# Nanobody mutations against a Zn-ribbon motif protein

Target, a Zn-ribbon motif protein or one domain of it: MAKPNKKGPTKTVDICCSKCKTVLFKYRKGGKGALVKCFKERIVKDFTIEPATCPECGGVFARDTLIRGTPAFKIIGGKAIMK

Starting nanobody (VHH): QVQLVESGGGVVQTGDSLMLSCTVSGHISSIFLMGWFRQTPRKQREFVAAITWRYGREIYGNSVKGRFTVSRDNAKNMVYLRMNSLKPEDTAVYFCAVLERPAVNKIEEETMDYWGQGTQVTVSS

This is the structural model for those sequences.
């Protein structure tokens, strides 16, 4: 369950900074649940300059971590939204 | 398209301060950030400093941190580089550059969309 679905993405969504609304990632989300984490292998396009940091306002929106051994950004509550 | 015109370069002495300006015109709403780069005879074009257009986040290269300040004036469509405590090693052609709305994860010569003509800064010992 922690690993992304290998049968391909169900859809690609924009992950945006909550404060300034700039796009942080284009992401292949595997389910319909709330945005809690982004697995690095599912990031289609990374717009950040510094890891886990909004490139426009500089706000930190996630923690760099492992989830069941898989590299991921764990979203800090309310700092990033899915569009 | 945007156009960039640098000004303020010149010859100064070690320890002096100098401020460079860059005037921006054209399709300004597309700008994500503006940056300053410099090129010396011995090196590739080096990132100096950048500022994001909407939120004013400042980003500095390691060689200039603490000595240089980047700023912008959105009302005048200008970006500035104030250079303090200048050293002979700061001698270079300084370029203003623009990165349009983000599609990159690095600020490098290869990722910038538009460049100014450059202005020479020479720091005498």
């Amino acid at each position: 369950m922690a690993k992304p679905n290998k049968k391909g993405p169900t859809k690609t969504v924009d992950i945006c900074c909550s404060k300034c609304k700039t796009v942080l990632f284009k992401y292949r989300k595997g389910g319909k649940g709330a945005l809690v984490k982004c697995f690095k292998e599912r990031i289609v396009k990374d717009f950040t300059i510094e890891p886990a940091t909004c490139p426009e306002c500089g706000g930190v929106f996630a923690r760099d971590t492992l989830i069941r051994g898989t590299p991921a950004f764990k979203i800090i509550g309310g700092k990033a939204i899915m569009k | 398209q945007v156009q960039l015109v640098e000004s303020g370069g010149g010859v100064v002495q070690t320890g002096d301060s100098l401020m460079l300006s860059c005037t921006v015109s054209g399709h300004i709403s597309s700008i994500f950030l503006m940056g300053w780069f410099r090129q010396t005879p011995r090196k590739q074009r080096e990132f100096v400093a950048a500022i994001t257009w909407r939120y004013g986040r400042e980003i500095y290269g390691n060689s200039v941190k603490g000595r240089f300040t980047v700023s912008r004036d959105n009302a005048k469509n200008m970006v500035y580089l104030r250079m303090n405590s200048l050293k002979p090693e700061d001698t270079a052609v300084y370029f203003c550059a623009v990165l349009e709305r983000p599609a990159v994860n690095k600020i490098e010569e290869e990722t910038m969309d538009y460049w100014g003509q450059g202005t020479q800064v020479t720091v005498s010992s």

The target site comprised strand residues Lys45 and Asp46 and loop residues Cys20, Thr22, Val23, Phe47 to Glu50 and Cys54 to Gly58. Numbering runs sequentially along each chain, without an antibody scheme.

No binder here was made or assayed; all structures and binding effects are predictions. The starting nanobody, the current lead at the outset, could not be placed reliably on the target.

## 1. F32D

The modelled interface after F32D was plausibly less stable than the current lead's. A small acid replaced an aromatic ring in CDR1, but neither binder had a reliable placement to explain the result.

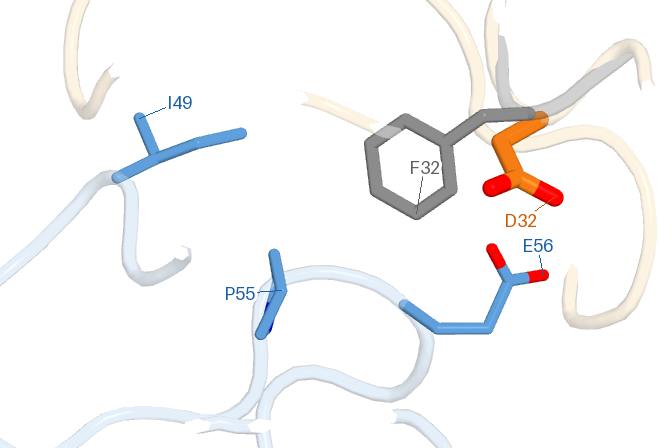
F32D near target Ile49, Pro55 and Glu56, with the old side chain gray, the new one orange and target residues blue. The close-ups each come from a single predicted structure, whose polar contacts are dashed; a bond that most other predictions lack is treated as absent in the text.

## 2. F32N+Y55M

F32N+Y55M probably left the binder holding less tightly in the model. Aromatic rings went from both CDR1 and CDR2, placement remained uncertain, and the two effects could not be separated.

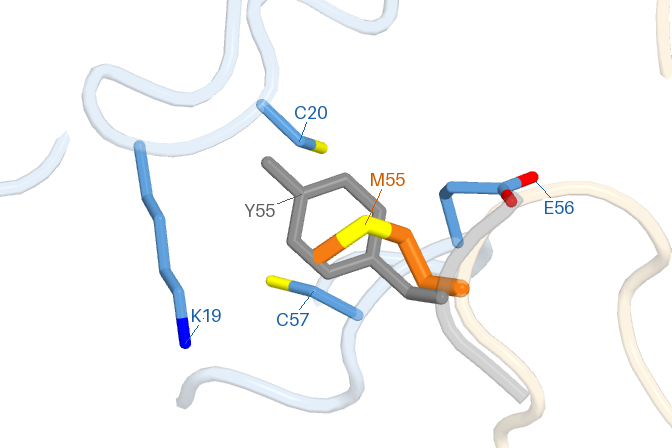
Y55M near target Lys19, Cys20, Glu56 and Cys57.

## 3. T52V

Computationally, the binder carrying T52V bound comparably to the current lead. A methyl replaced a hydroxyl in CDR2, with no dependable contacts to compare.

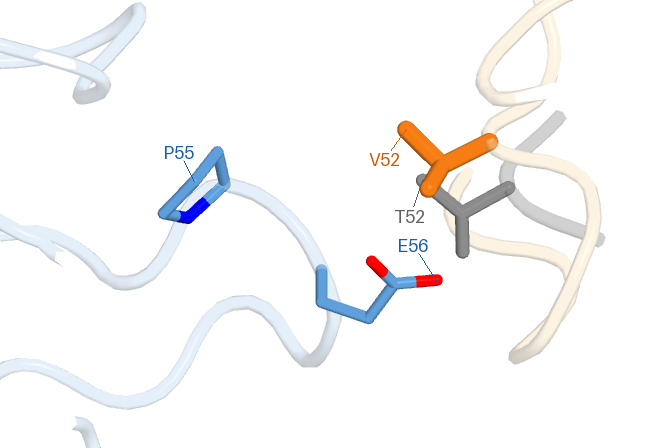
T52V near target Pro55 and Glu56.

## 4. T52P

The predicted interface after T52P was plausibly less stable. Proline restricts the backbone and may have distorted CDR2, though the binding position was still unresolved.

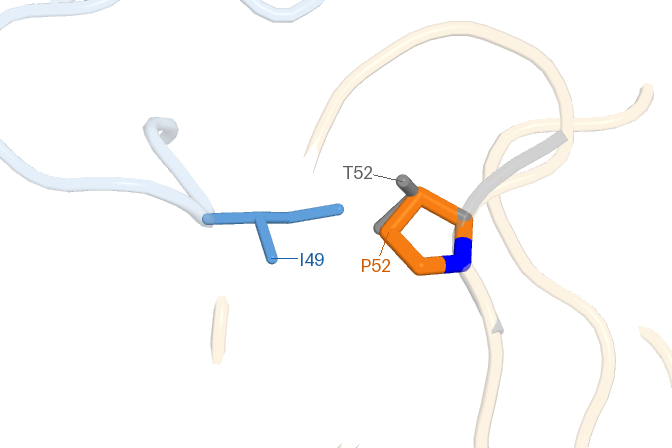
T52P near target Ile49, with the old binder overlaid on the new pose.

## 5. R57I

R57I was predicted to loosen binding. A branched hydrocarbon replaced a long, positive CDR2 side chain; without a settled placement, the cause was unclear.

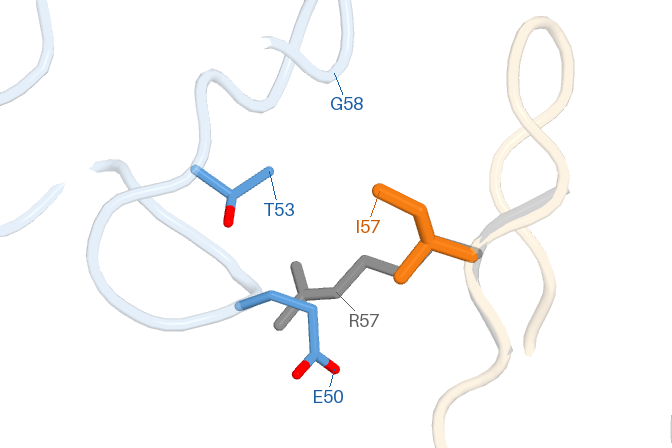
R57I near target Glu50, Thr53 and Gly58, with the old binder overlaid on the new pose.

## 6. Y55Q

Computationally, the Y55Q binder performed about as well as the current lead. Trading the aromatic ring for a flexible amide left its placement just as uncertain.

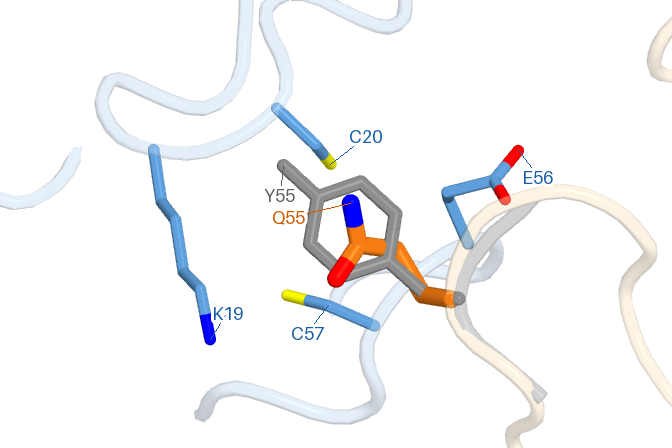
Y55Q near target Lys19, Cys20, Glu56 and Cys57.

## 7. Y55S+V104G

The modelled interface after Y55S+V104G was plausibly more stable, and this candidate became the current lead. A defined binding position emerged: binder Ser55 hydrogen-bonded to the backbone of target Glu56, and Gly104 in CDR3 made a backbone-to-backbone hydrogen bond with target Asp46. Smaller residues may have let both loops approach closely, but neither mutation was tried alone.

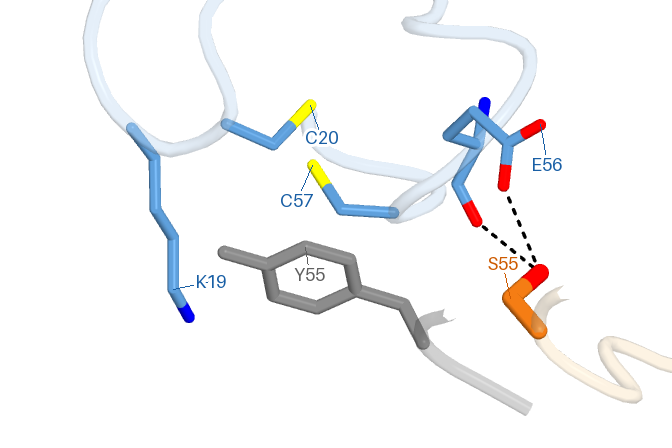
Y55S near target Lys19, Cys20, Glu56 and Cys57.

## 8. R54V

R54V probably weakened binding, according to the prediction. Binder Arg54 in CDR2 had only grazed target Glu56, yet valine left the placement uncertain. That light contact explained little, though a positive charge may have helped near the acidic loop.

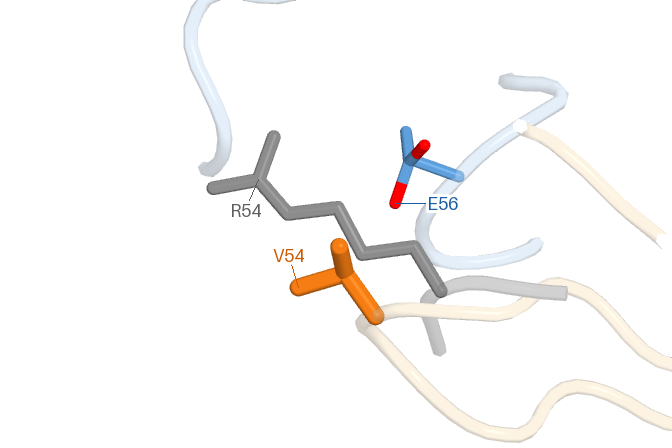
R54V near target Glu56.

## 9. R57P

Computationally, the binder carrying R57P bound far less favorably than the current lead. Binder Arg57 had formed a salt bridge with target Glu50, hydrogen-bonded to the backbone of target Cys54 and Pro55, and rested against Gly58. Proline offers no side-chain donors and may also have bent CDR2; the defined placement was lost.

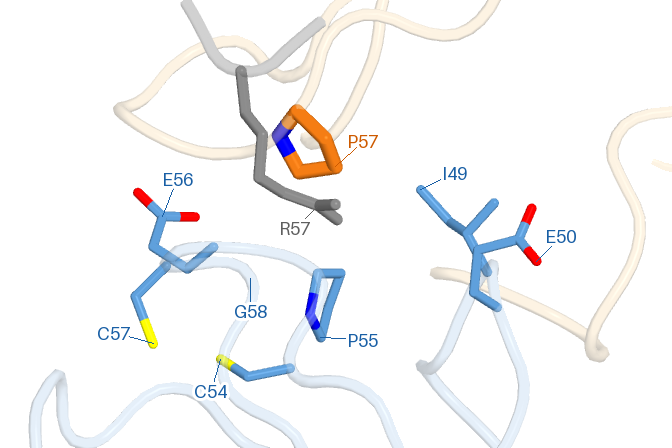
R57P near target Glu50, Cys54, Pro55 and Gly58.

## 10. R57L+K106N

The predicted interface after R57L+K106N was plausibly as stable as before, and the current lead was kept. Binder Leu57 gave up arginine's polar bonds and lay against target Ile49 and Glu50. In CDR3, Lys106 had brushed target Thr48 to Glu50, whereas Asn106 made no lasting contact.

The binder shifted: its Ser55 changed backbone partners from target Glu56 to Pro55, and CDR3 traded bonds from Gly104 and Asn105 for new ones to target Lys45 and Asp46. These may have offset the lost salt bridge.

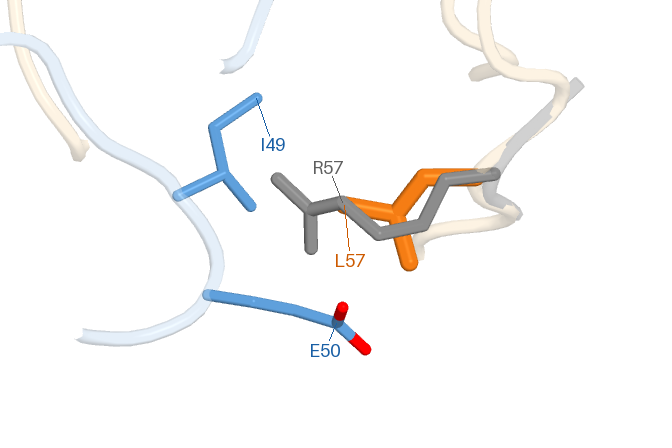
R57L near target Ile49 and Glu50, with the old binder overlaid on the new pose.

## 11. R57H

R57H was predicted to make binding much tighter, and it was carried forward. Binder His57 replaced the salt bridge to target Glu50 with a hydrogen bond and sat against target Cys57 and Gly58.

Binder Thr52 gained packing and a backbone hydrogen bond at target Glu56, and binder Arg54 bonded to target Thr22. The earlier bonds from binder Ser55 and Gly104 were lost, as was binder Phe32's contact with target Ile49. The compact, polar ring plausibly let CDR2 seat better while still engaging the acid.

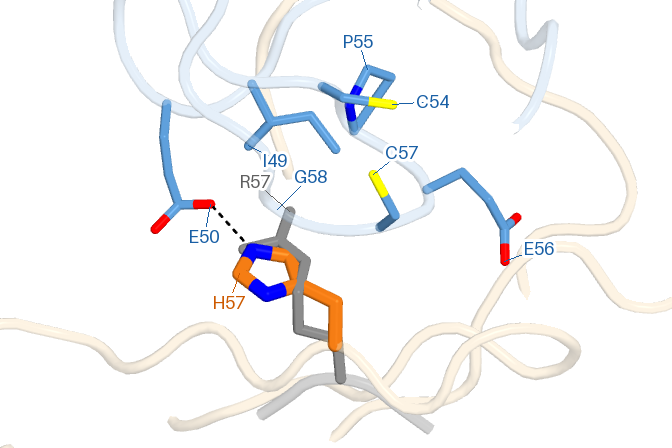
R57H near target Glu50, Cys57 and Gly58.

## 12. A103P

Computationally, the A103P binder compared unfavorably with the current lead. The backbone of Ala103 in CDR3 had hydrogen-bonded to target Lys45; proline instead touched target Ile49. Its ring may have forced a loop shape that sacrificed the more useful contact.

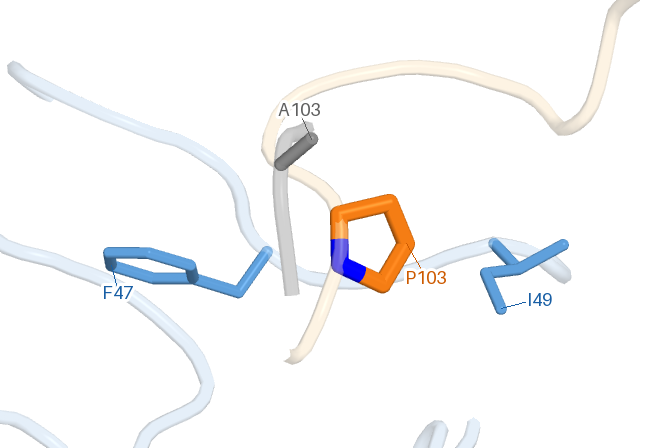
A103P near target Phe47 and Ile49.

## 13. F32S

The modelled interface after F32S was plausibly far less stable. Binder Phe32 had covered target Pro55 and Glu56, and with serine no reliable placement remained. Aromatic rings pack well against proline, and a small polar residue probably could not replace that surface.

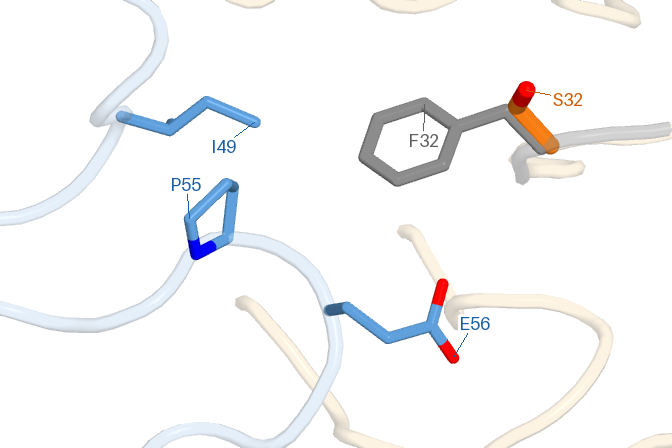
F32S near target Ile49, Pro55 and Glu56, with the variant overlaid on the earlier pose.

## 14. I59Y

I59Y probably tightened binding in the model, giving a new current lead. Ile59 in CDR2 had touched only target Ile49. Tyrosine kept that contact, extended over target Glu50 and Pro55, and hydrogen-bonded to the Pro55 backbone. The broader ring and its hydroxyl apparently outweighed a lost salt bridge between binder Arg54 and target Glu56.

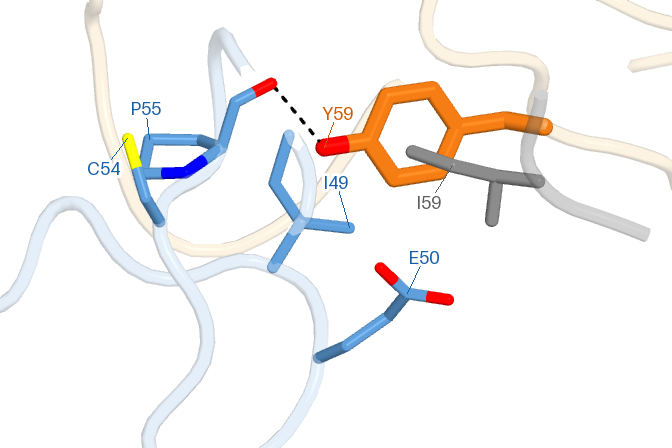
I59Y near target Ile49, Glu50 and Pro55.

## 15. T52V

Computationally, T52V on the current lead bound far less favorably. Valine still packed against target Glu56 but lost threonine's hydrogen bond to its backbone. Binder Arg54 also let go of target Cys20, Thr22 and Glu56, although binder Ser55 gained a bond to the Glu56 backbone.

Since the two side chains are similar in shape, the hydroxyl was the likely anchor. The same mutation was neutral in candidate 3, presumably because that bond had not yet been established.

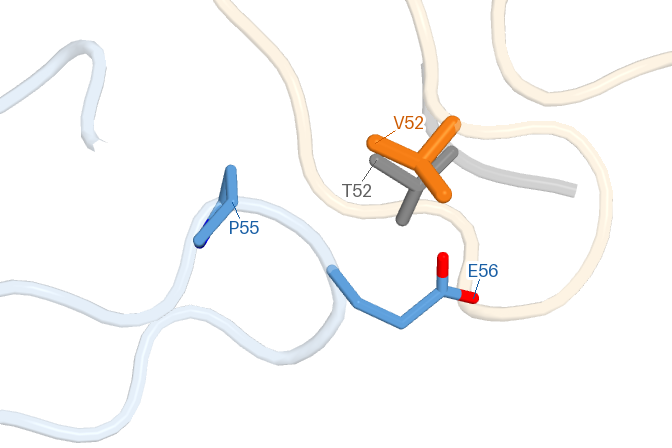
T52V near target Pro55 and Glu56.

## 16. Y59D+A103S

The predicted interface after Y59D+A103S was plausibly much less stable. The binder lost its defined placement, and with it Tyr59's packing and Ala103's bond to target Lys45. A short acid would poorly cover target Ile49 and Pro55 and might repel Glu50, but the serine could also have contributed.

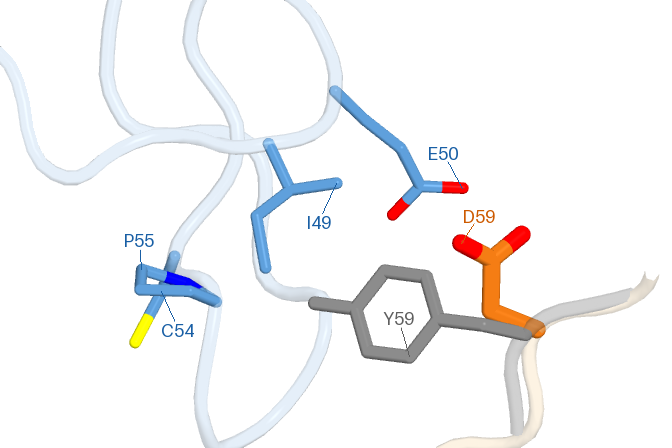
Y59D near target Ile49, Glu50 and Pro55, with the variant overlaid on the earlier pose.

## 17. I107P

I107P was predicted to leave binding weaker. Ile107 in CDR3 had rested on target Ile49, whereas proline made no sustained contact. Binder Phe32 reached Ile49, but binder Tyr59 lost its packing on target Pro55 and binder Asn105 released target Asp46, suggesting a disturbance beyond the mutated position.

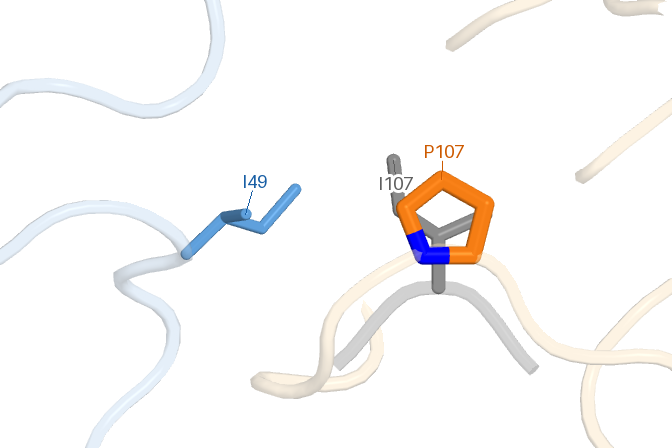
I107P near target Ile49.

## 18. S55T+A103P

Computationally, the binder carrying S55T+A103P bound far less favorably than the current lead. Binder Thr55 kept serine's contacts with target Glu56 and Cys57 and added a bond to the Glu56 backbone. Binder Pro103 again exchanged the bond to target Lys45 for contact with Ile49, while binder Asn105 left target Asp46 and Tyr59 stopped packing on target Pro55. Proline's earlier result made it a suspect, but threonine's share was unknown.

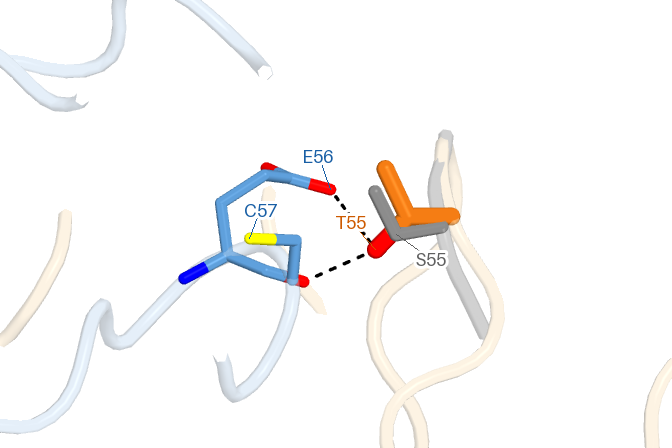
S55T near target Glu56 and Cys57.

## The resulting design

Candidate 14, carrying Y55S+R57H+I59Y+V104G, was the best overall. It had a confidently modelled interface and was predicted to bind far better than the starting nanobody.

Final sequence: QVQLVESGGGVVQTGDSLMLSCTVSGHISSIFLMGWFRQTPRKQREFVAAITWRSGHEYYGNSVKGRFTVSRDNAKNMVYLRMNSLKPEDTAVYFCAVLERPAGNKIEEETMDYWGQGTQVTVSS

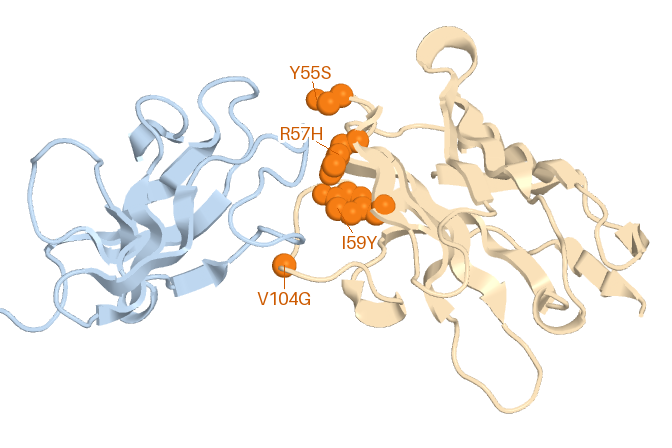
The final complex, with the target pale blue, the binder pale orange and side chains that differ from the start as orange spheres.

## What this target wants from a binder

The predictions favored hydrogen-bonding CDR2 side chains around the target's Pro55 to Gly58 loop. On the binder, that meant a hydroxyl at 52 for the Glu56 backbone, arginine at 54 reaching target Cys20 and Thr22, and a compact polar ring at 57 facing target Glu50. Ser55 also bonded to target Glu56, though its benefit, like that of binder Gly104, was never isolated.

Aromatic residues were favored at binder positions 32 and 59, flanking target Pro55. CDR3 supplied a second foothold: Pro102 against target Val23 and Phe47, backbone bonds from Ala103 and Asn105 to target Lys45 and Asp46, and hydrophobic Ile107 on target Ile49.

The predictions argued against small polar replacements for binder Phe32, valine at 54, removing the hydroxyl at 52 once it was engaged, and new prolines at 52, 57, 103 or 107. Salt bridges were not a priority in themselves, since two favored mutations each gave one up while gaining packing and hydrogen bonds.